# Nanobody variants against a hemerythrin family protein

Target, a hemerythrin family protein from a Rhodocyclaceae bacterium: MNPADHPSSDSAVTRPSTGPTRRETAVEIDEEHRIQARLIRALAALLGEHGDTAELLVALVQYSRQHFDGEERAMARYAYPGAAQHCAEHRRLCCELDHLLALDRSSDAFAASVTRLVSALRSHVDHTDARLLGFLRGVAGGAPLQTVID

Starting nanobody: QVQLVESGGGSVQAGGSLRLSCAASGNLGRNYTMGWFRQAPGKEREGVAALYPLVDLTYYADSVKGRFTVSLDNAKNTVYLQMNSLKPEDTALYYCAAAKRLDILGSLTPSSYDYWGQGTQVTVSA

Predicted structure:
């Protein structure tokens, strides 16, 4: 399955002008979660074996920021009702990522902060992003917000 | 210093298969990236596939997804590109490339790579 060629485009005029369809957007976000999860797992493993985490940490931070930016664009485009709370969570996570970049990577504080960040990022994907993905998948045809969200 | 040597190029008919090899020598470190690129006559070099061993991640250009597979043999320090269901438009000079860093965002971007092989020719006839 090539995401761009999938015959799932029976909904709506997939592009008011340009860019991915709603369904394509959900697929892209889900793929980005898989990539982020691999970066998170690798960082935790490298830390546990006392490896050099510098480049992997930078990669995780850069990828996560791009991923958050993409989600925020999708939330704005489709008027996701949970956008404000979701974006606030992104700001908190970005602050944690920036804090990690400033810590001495050999310190106990760094190791503890990595553990908390891994847990926070996993929870974000499993709960907060899952609600966004449910919203994106539940609204077909380009019509905004017809699905009841509790 | 890192050196990369490609091999396995040749001529095949459309629908055929080839396996390219890229033998790496020198110290790539732990956080390295390997990439495969190709350049057809008169065209710009384009990314085909990338491999990030540390994070066990692979990327593919849309034009080759499902047909090409990149893999690594750590014991031989060699990266492979298995190319199946080849088409005439796959005809190009194929390059192996490497970087001593993890650049996930630049996986198929030539400027993200520092070391390049000399290339191996793949020709796919109709």

Residues are numbered sequentially along each chain, not by an antibody scheme. The site was a largely helical surface with hydrophobic patches among charged and polar side chains. From the binder's CDR2, Val55, Leu57 and Tyr59 together covered target Ile35, Arg38 and Ala42, while Asp56 formed a salt bridge and a backbone hydrogen bond with Arg38. From CDR3, Leu102 lay against target Leu56 and Ala59, Ile104 against Leu39 and Tyr63, and Leu105 against Gln62, Tyr63 and Gln66. In CDR1, Asn31 hydrogen-bonded to target Glu55.

All structures and outcomes here were computed, and none was tested experimentally. Each variant was made from the running best, initially the starting nanobody, and compared with it.

## 1. L57F

L57F made predicted binding far weaker, and the mutation was dropped. Binder Leu57 had rested against target Ile35 and Arg38, whereas the phenylalanine variant could not be placed reliably. A rigid aromatic ring may be too bulky for this spot.

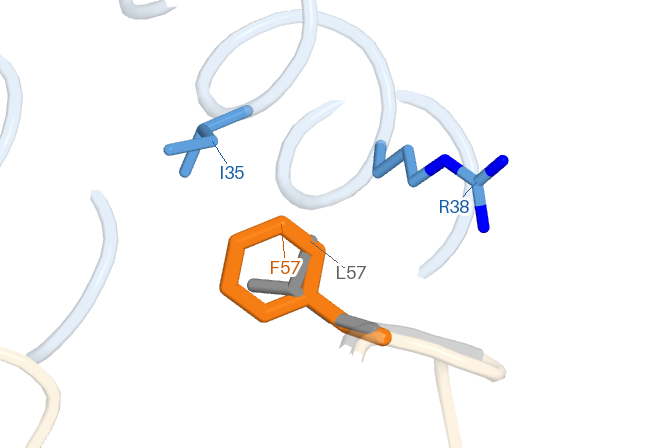
L57F laid onto the earlier pose beside target Ile35 and Arg38, with the old side chain gray, the new one orange and target residues blue. Each close-up shows one of several predicted models, with close polar atoms joined by dashes; the discussion ignores those that don't recur across predictions.

## 2. D56W

Predicted affinity was far lower with D56W, which was discarded. Binder Asp56 had held target Arg38 through a salt bridge and a backbone hydrogen bond; with tryptophan, the binding geometry became uncertain. Losing the complementary charge, adding a large ring, or both could be responsible.

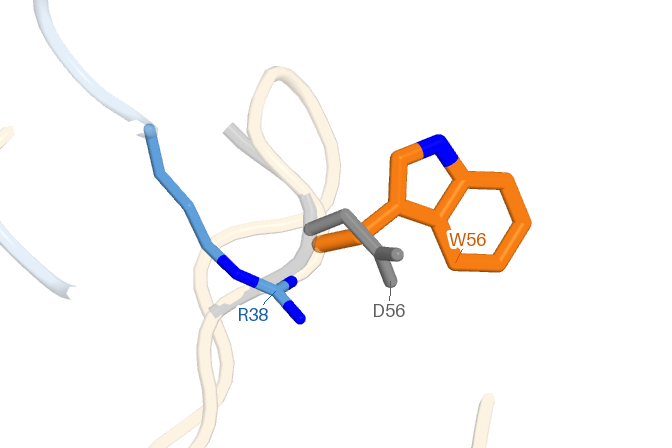
D56W laid onto the earlier pose beside target Arg38.

## 3. T33R/K100N/D103N/P110A

T33R/K100N/D103N/P110A ranked worse and was not kept. Of these binder residues, only Lys100 had reached the target, grazing Glu55. The variant had no dependable pose, and the few original contacts neither explained the loss nor singled out a mutation.

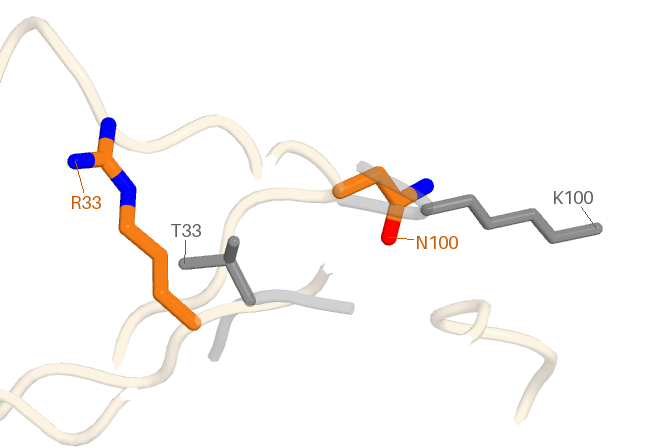
K100N and T33R, with no target residue near enough to draw.

## 4. T33S

With T33S, predicted affinity increased, and this variant became the running best. Neither threonine nor serine at this CDR1 position made a stable contact with the target, and binder Leu102 lost its contact with target Ala59. The contacts did not account for the gain, although removing a methyl group might have let the loops settle differently.

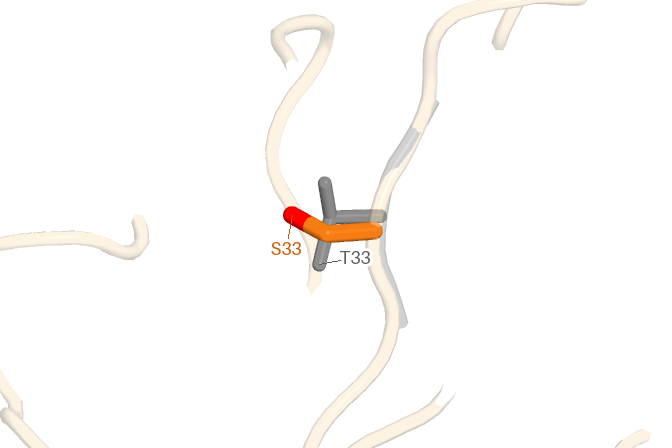
T33S, with no target residue in drawing range.

## 5. L57I/R101H

L57I/R101H was predicted to bind better, and both mutations were carried forward. Binder Ile57 kept leucine's contacts with target Ile35 and Arg38 and also reached Leu39. His101, like the arginine before it, only brushed target Glu55. The wider hydrophobic contact may have helped, but neither mutation was tested alone.

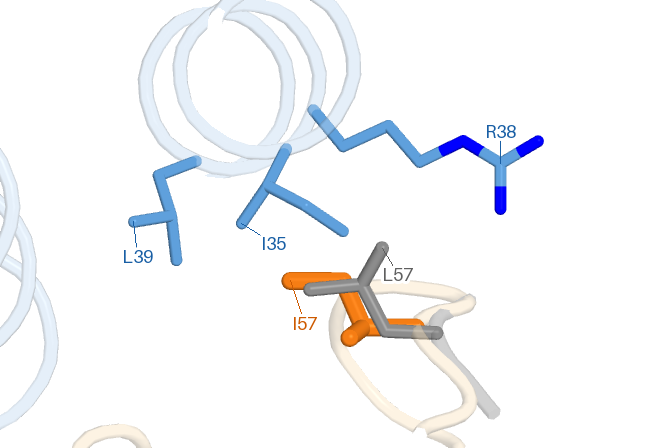
L57I beside target Ile35, Arg38 and Leu39.

## 6. L54I

L54I left predicted affinity about the same, so the running best stood. Either side chain at this CDR2 position merely skimmed target Ala42. Elsewhere, binder Arg30 gained a contact with target Leu46 and Ile57 lost its contact with Leu39, changes that may have offset each other.

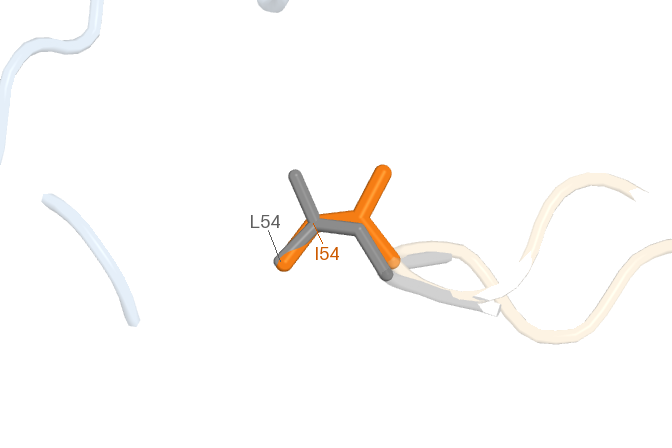
L54I, with no target residue close enough to show.

## 7. V55Q

Predicted binding was weaker with V55Q, and valine was retained. In the running best, binder Val55 lay against target Leu39 and Ala42; glutamine kept only Ala42. A longer side chain ending in a polar amide probably suited this nonpolar patch less well.

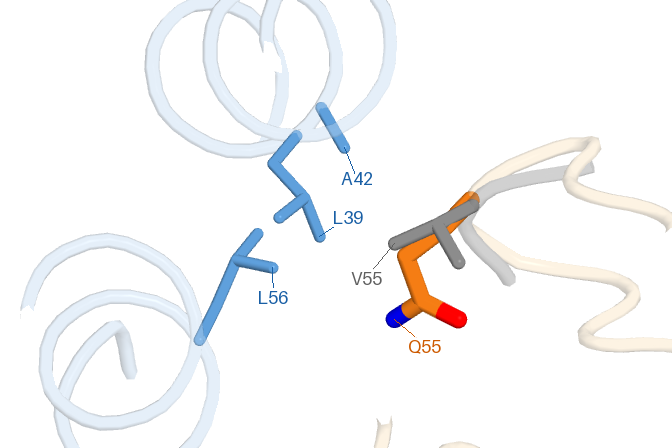
V55Q near target Leu39, Ala42 and Leu56.

## 8. I104V

I104V lowered predicted affinity and was set aside. Binder Ile104 had bridged target Leu39 and Tyr63, but valine, one carbon shorter, reached only Tyr63. The extra reach of isoleucine appeared to matter for covering this hydrophobic surface.

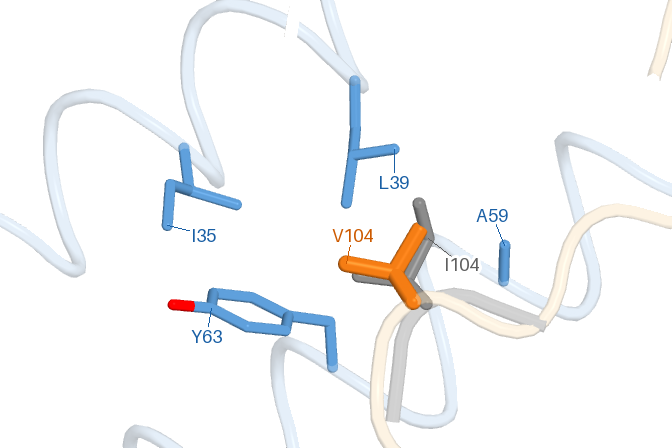
I104V among target Ile35, Leu39, Ala59 and Tyr63.

## 9. L54A/I57L/D103N/I104V

L54A/I57L/D103N/I104V ranked far worse, and none of it was kept. Binder Val104 again missed target Leu39, and Ala54 gave up a faint contact with Ala42. Leu57 preserved isoleucine's contacts, while position 103 stayed clear of the target. The backbone hydrogen bond that binder Leu102 made to target Glu55 in the running best also disappeared. I104V had been unfavorable alone and probably contributed, but the further loss could not be assigned.

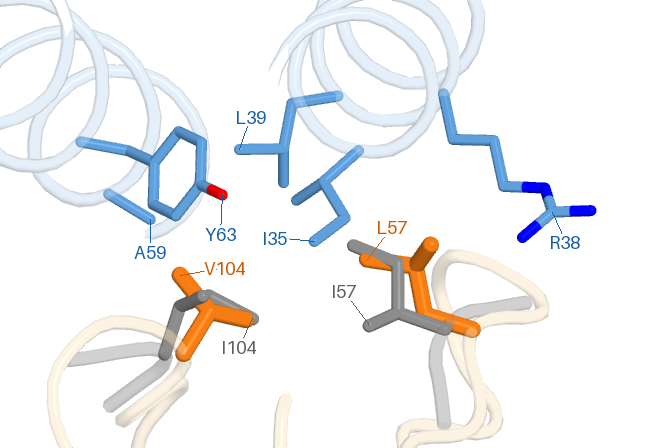
I57L and I104V with target Ile35, Arg38, Leu39, Ala59 and Tyr63.

## 10. N31S/I57L/H101R/L105I

Predicted affinity was higher for N31S/I57L/H101R/L105I, which became the running best and reversed both mutations of variant 5. Binder Ser31 still touched target Glu55 but lacked asparagine's hydrogen bond, while Arg101 met Glu55 more fully than histidine had. Ile105 kept leucine's contacts with target Gln62, Tyr63 and Gln66.

Binder Leu57 no longer reached target Leu39, Val55 lost Ala42, and Leu102 lost its backbone hydrogen bond to Glu55. A positive arginine suits a glutamate, but with so much lost, the contacts did not clearly explain the improvement or identify its source.

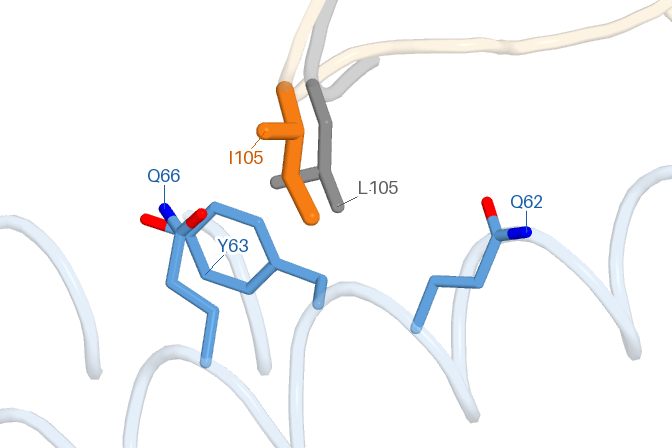
L105I against target Gln62, Tyr63 and Gln66.

## 11. L54I

On this new background, L54I strengthened predicted binding and was carried forward. Binder Leu54 had been only loosely in touch with target Ala42, Leu46 and Leu56; in a shifted pose, isoleucine sat against Leu46 and Leu56. Binder Ser31 and Arg101 lost their contacts with target Glu55, and Leu102 lost one it had regained with Ala59.

The closer hydrophobic fit plausibly outweighed these losses. Since the same mutation was neutral in variant 6, its value seemed to depend on the surrounding sequence and pose.

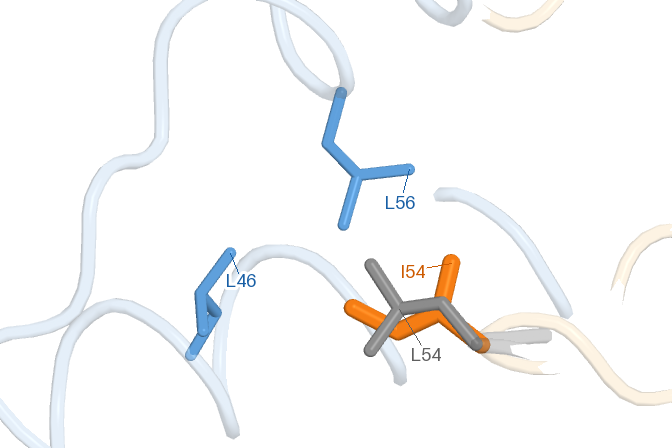
L54I beside target Leu46 and Leu56, with the old binder laid onto the new pose.

## 12. I105L/T109S

I105L/T109S ranked about level with the running best and was not adopted. Although the pose moved, binder Leu105 met target Tyr63 and Gln66 just as isoleucine had, and position 109 made no lasting contact in either form. Position 105 appeared to accept both branched aliphatic residues.

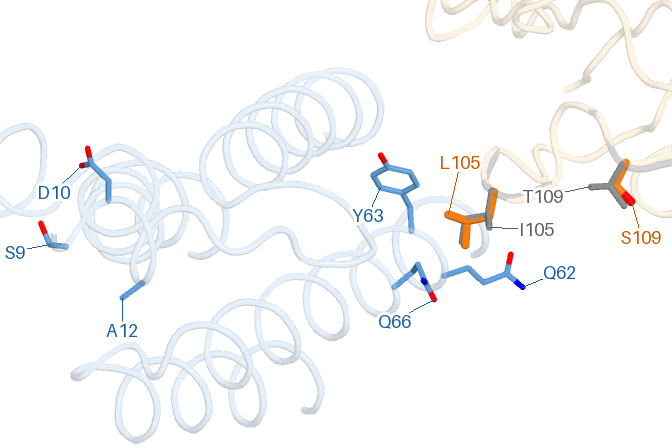
I105L and T109S with target Ser9, Asp10, Ala12, Gln62, Tyr63 and Gln66.

## 13. P110T

Predicted affinity was essentially unchanged by P110T, and proline stayed. The pose shifted, but neither residue at this CDR3 position engaged the target consistently, which may explain the tolerance.

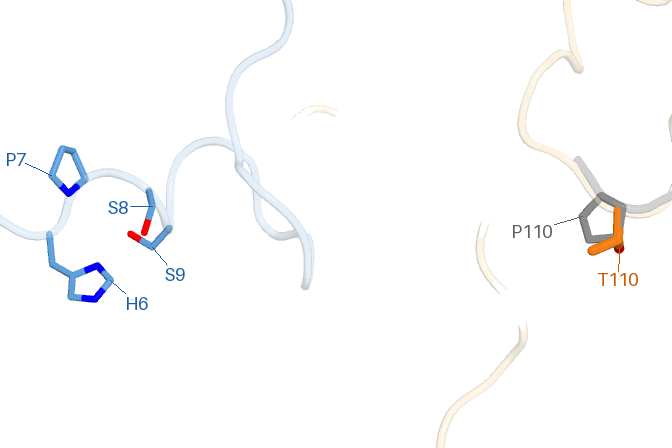
P110T near target His6, Pro7, Ser8 and Ser9.

## 14. L102F

L102F was predicted to bind far worse and was rejected. Binder Leu102 had lightly touched target Leu56, Ala59 and Gln62, whereas phenylalanine pressed against Leu39, Leu56 and Ala59. The pose changed, and binder Ile54 lost target Leu46. The rigid ring may have gained its local contacts at the expense of the wider fit.

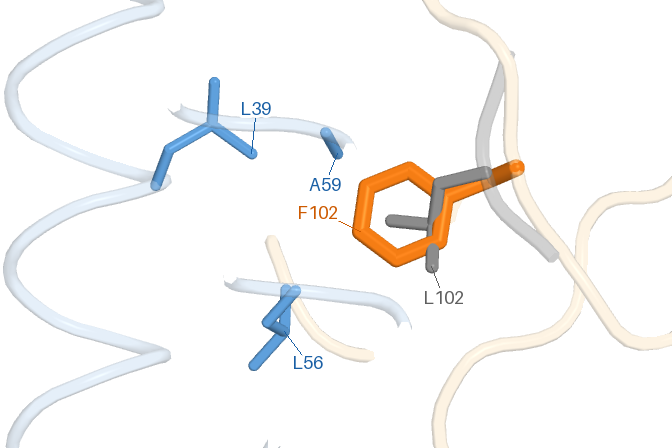
L102F among target Leu39, Leu56 and Ala59.

## 15. L102M

L102M produced no clear change in predicted binding, so leucine remained. Binder Met102 made firmer contact than leucine with target Leu56 and Ala59, again in a shifted pose. Its flexible chain may have fitted where the ring did not, but the added contact brought no evident benefit.

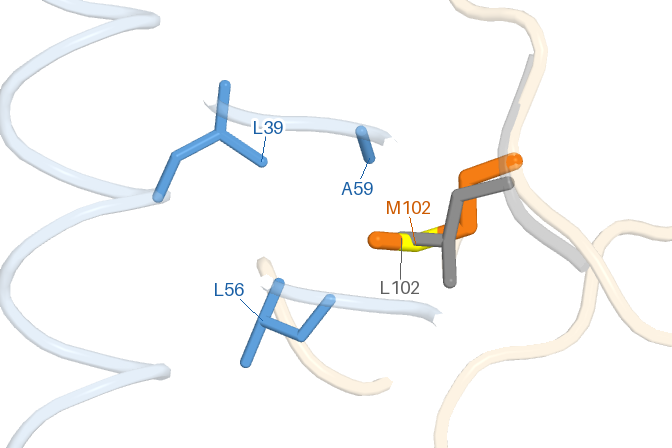
L102M among target Leu39, Leu56 and Ala59.

## 16. D56S/I104N

With D56S/I104N, predicted affinity decreased sharply, and the pair was discarded. Binder Asp56 had paired with target Arg38, and Ile104 now spanned Ile35, Leu39 and Tyr63. The variant could not be positioned with confidence. Serine removed the charge and asparagine brought a polar group to a hydrophobic patch; either or both could have caused the loss.

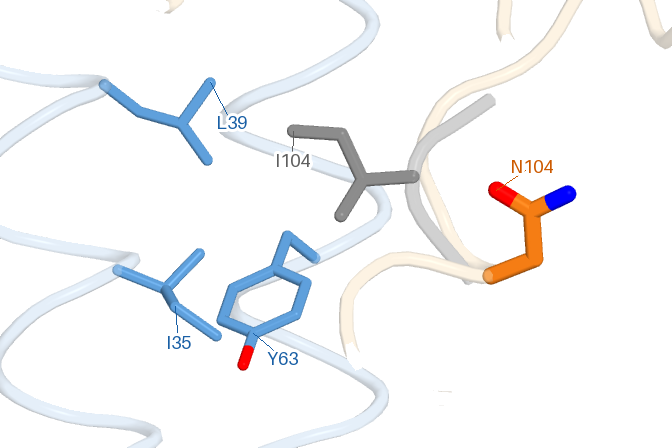
I104N beside target Ile35, Leu39 and Tyr63.

## The resulting design

Variant 11 was the best overall. It differed from the start by N31S/T33S/L54I/L105I, was predicted to bind far better, and had a confidently modelled interface.

Final nanobody: QVQLVESGGGSVQAGGSLRLSCAASGNLGRSYSMGWFRQAPGKEREGVAALYPIVDLTYYADSVKGRFTVSLDNAKNTVYLQMNSLKPEDTALYYCAAAKRLDIIGSLTPSSYDYWGQGTQVTVSA

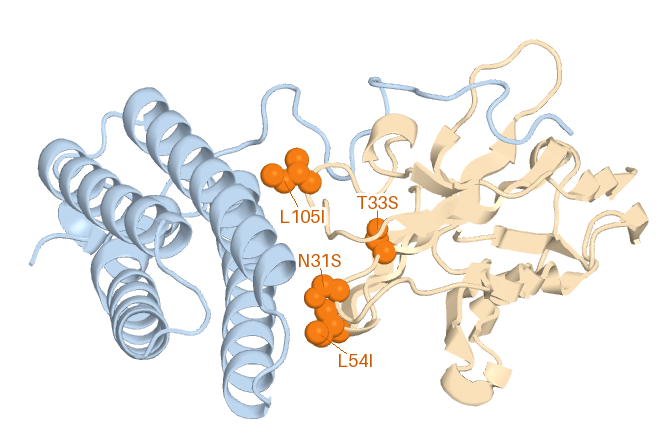
The final complex, with the target pale blue, the binder pale orange and side chains that differ from the start as orange spheres.

## What the predictions favor

The predictions favored aliphatic coverage of the target's hydrophobic surface, alongside an acidic partner for Arg38. Binder Asp56 supplied that charge, and both variants replacing it ranked far worse. Around it, Val55 contacted target Arg38 and Leu39, with a backbone hydrogen bond to Arg38. Leucine or isoleucine at binder position 57 covered target Ile35 and Arg38, with Tyr59 also on Ile35.

In CDR3, the predictions favored isoleucine at 104, long enough to span target Ile35, Leu39 and Tyr63, and either isoleucine or leucine at 105 against Tyr63 and Gln66. Binder Ile54 helped in the pose where it reached target Leu46 and Leu56, and Ser33 helped without direct contact. Binder Arg30 formed a salt bridge with target Glu49 in the final model, though its contribution was untested.

The changes to avoid, by these predictions, were bulky aromatic rings at binder positions 56, 57 and 102, glutamine at 55, and a shorter side chain at 104. Additional contacts at one residue did not by themselves mean stronger predicted binding.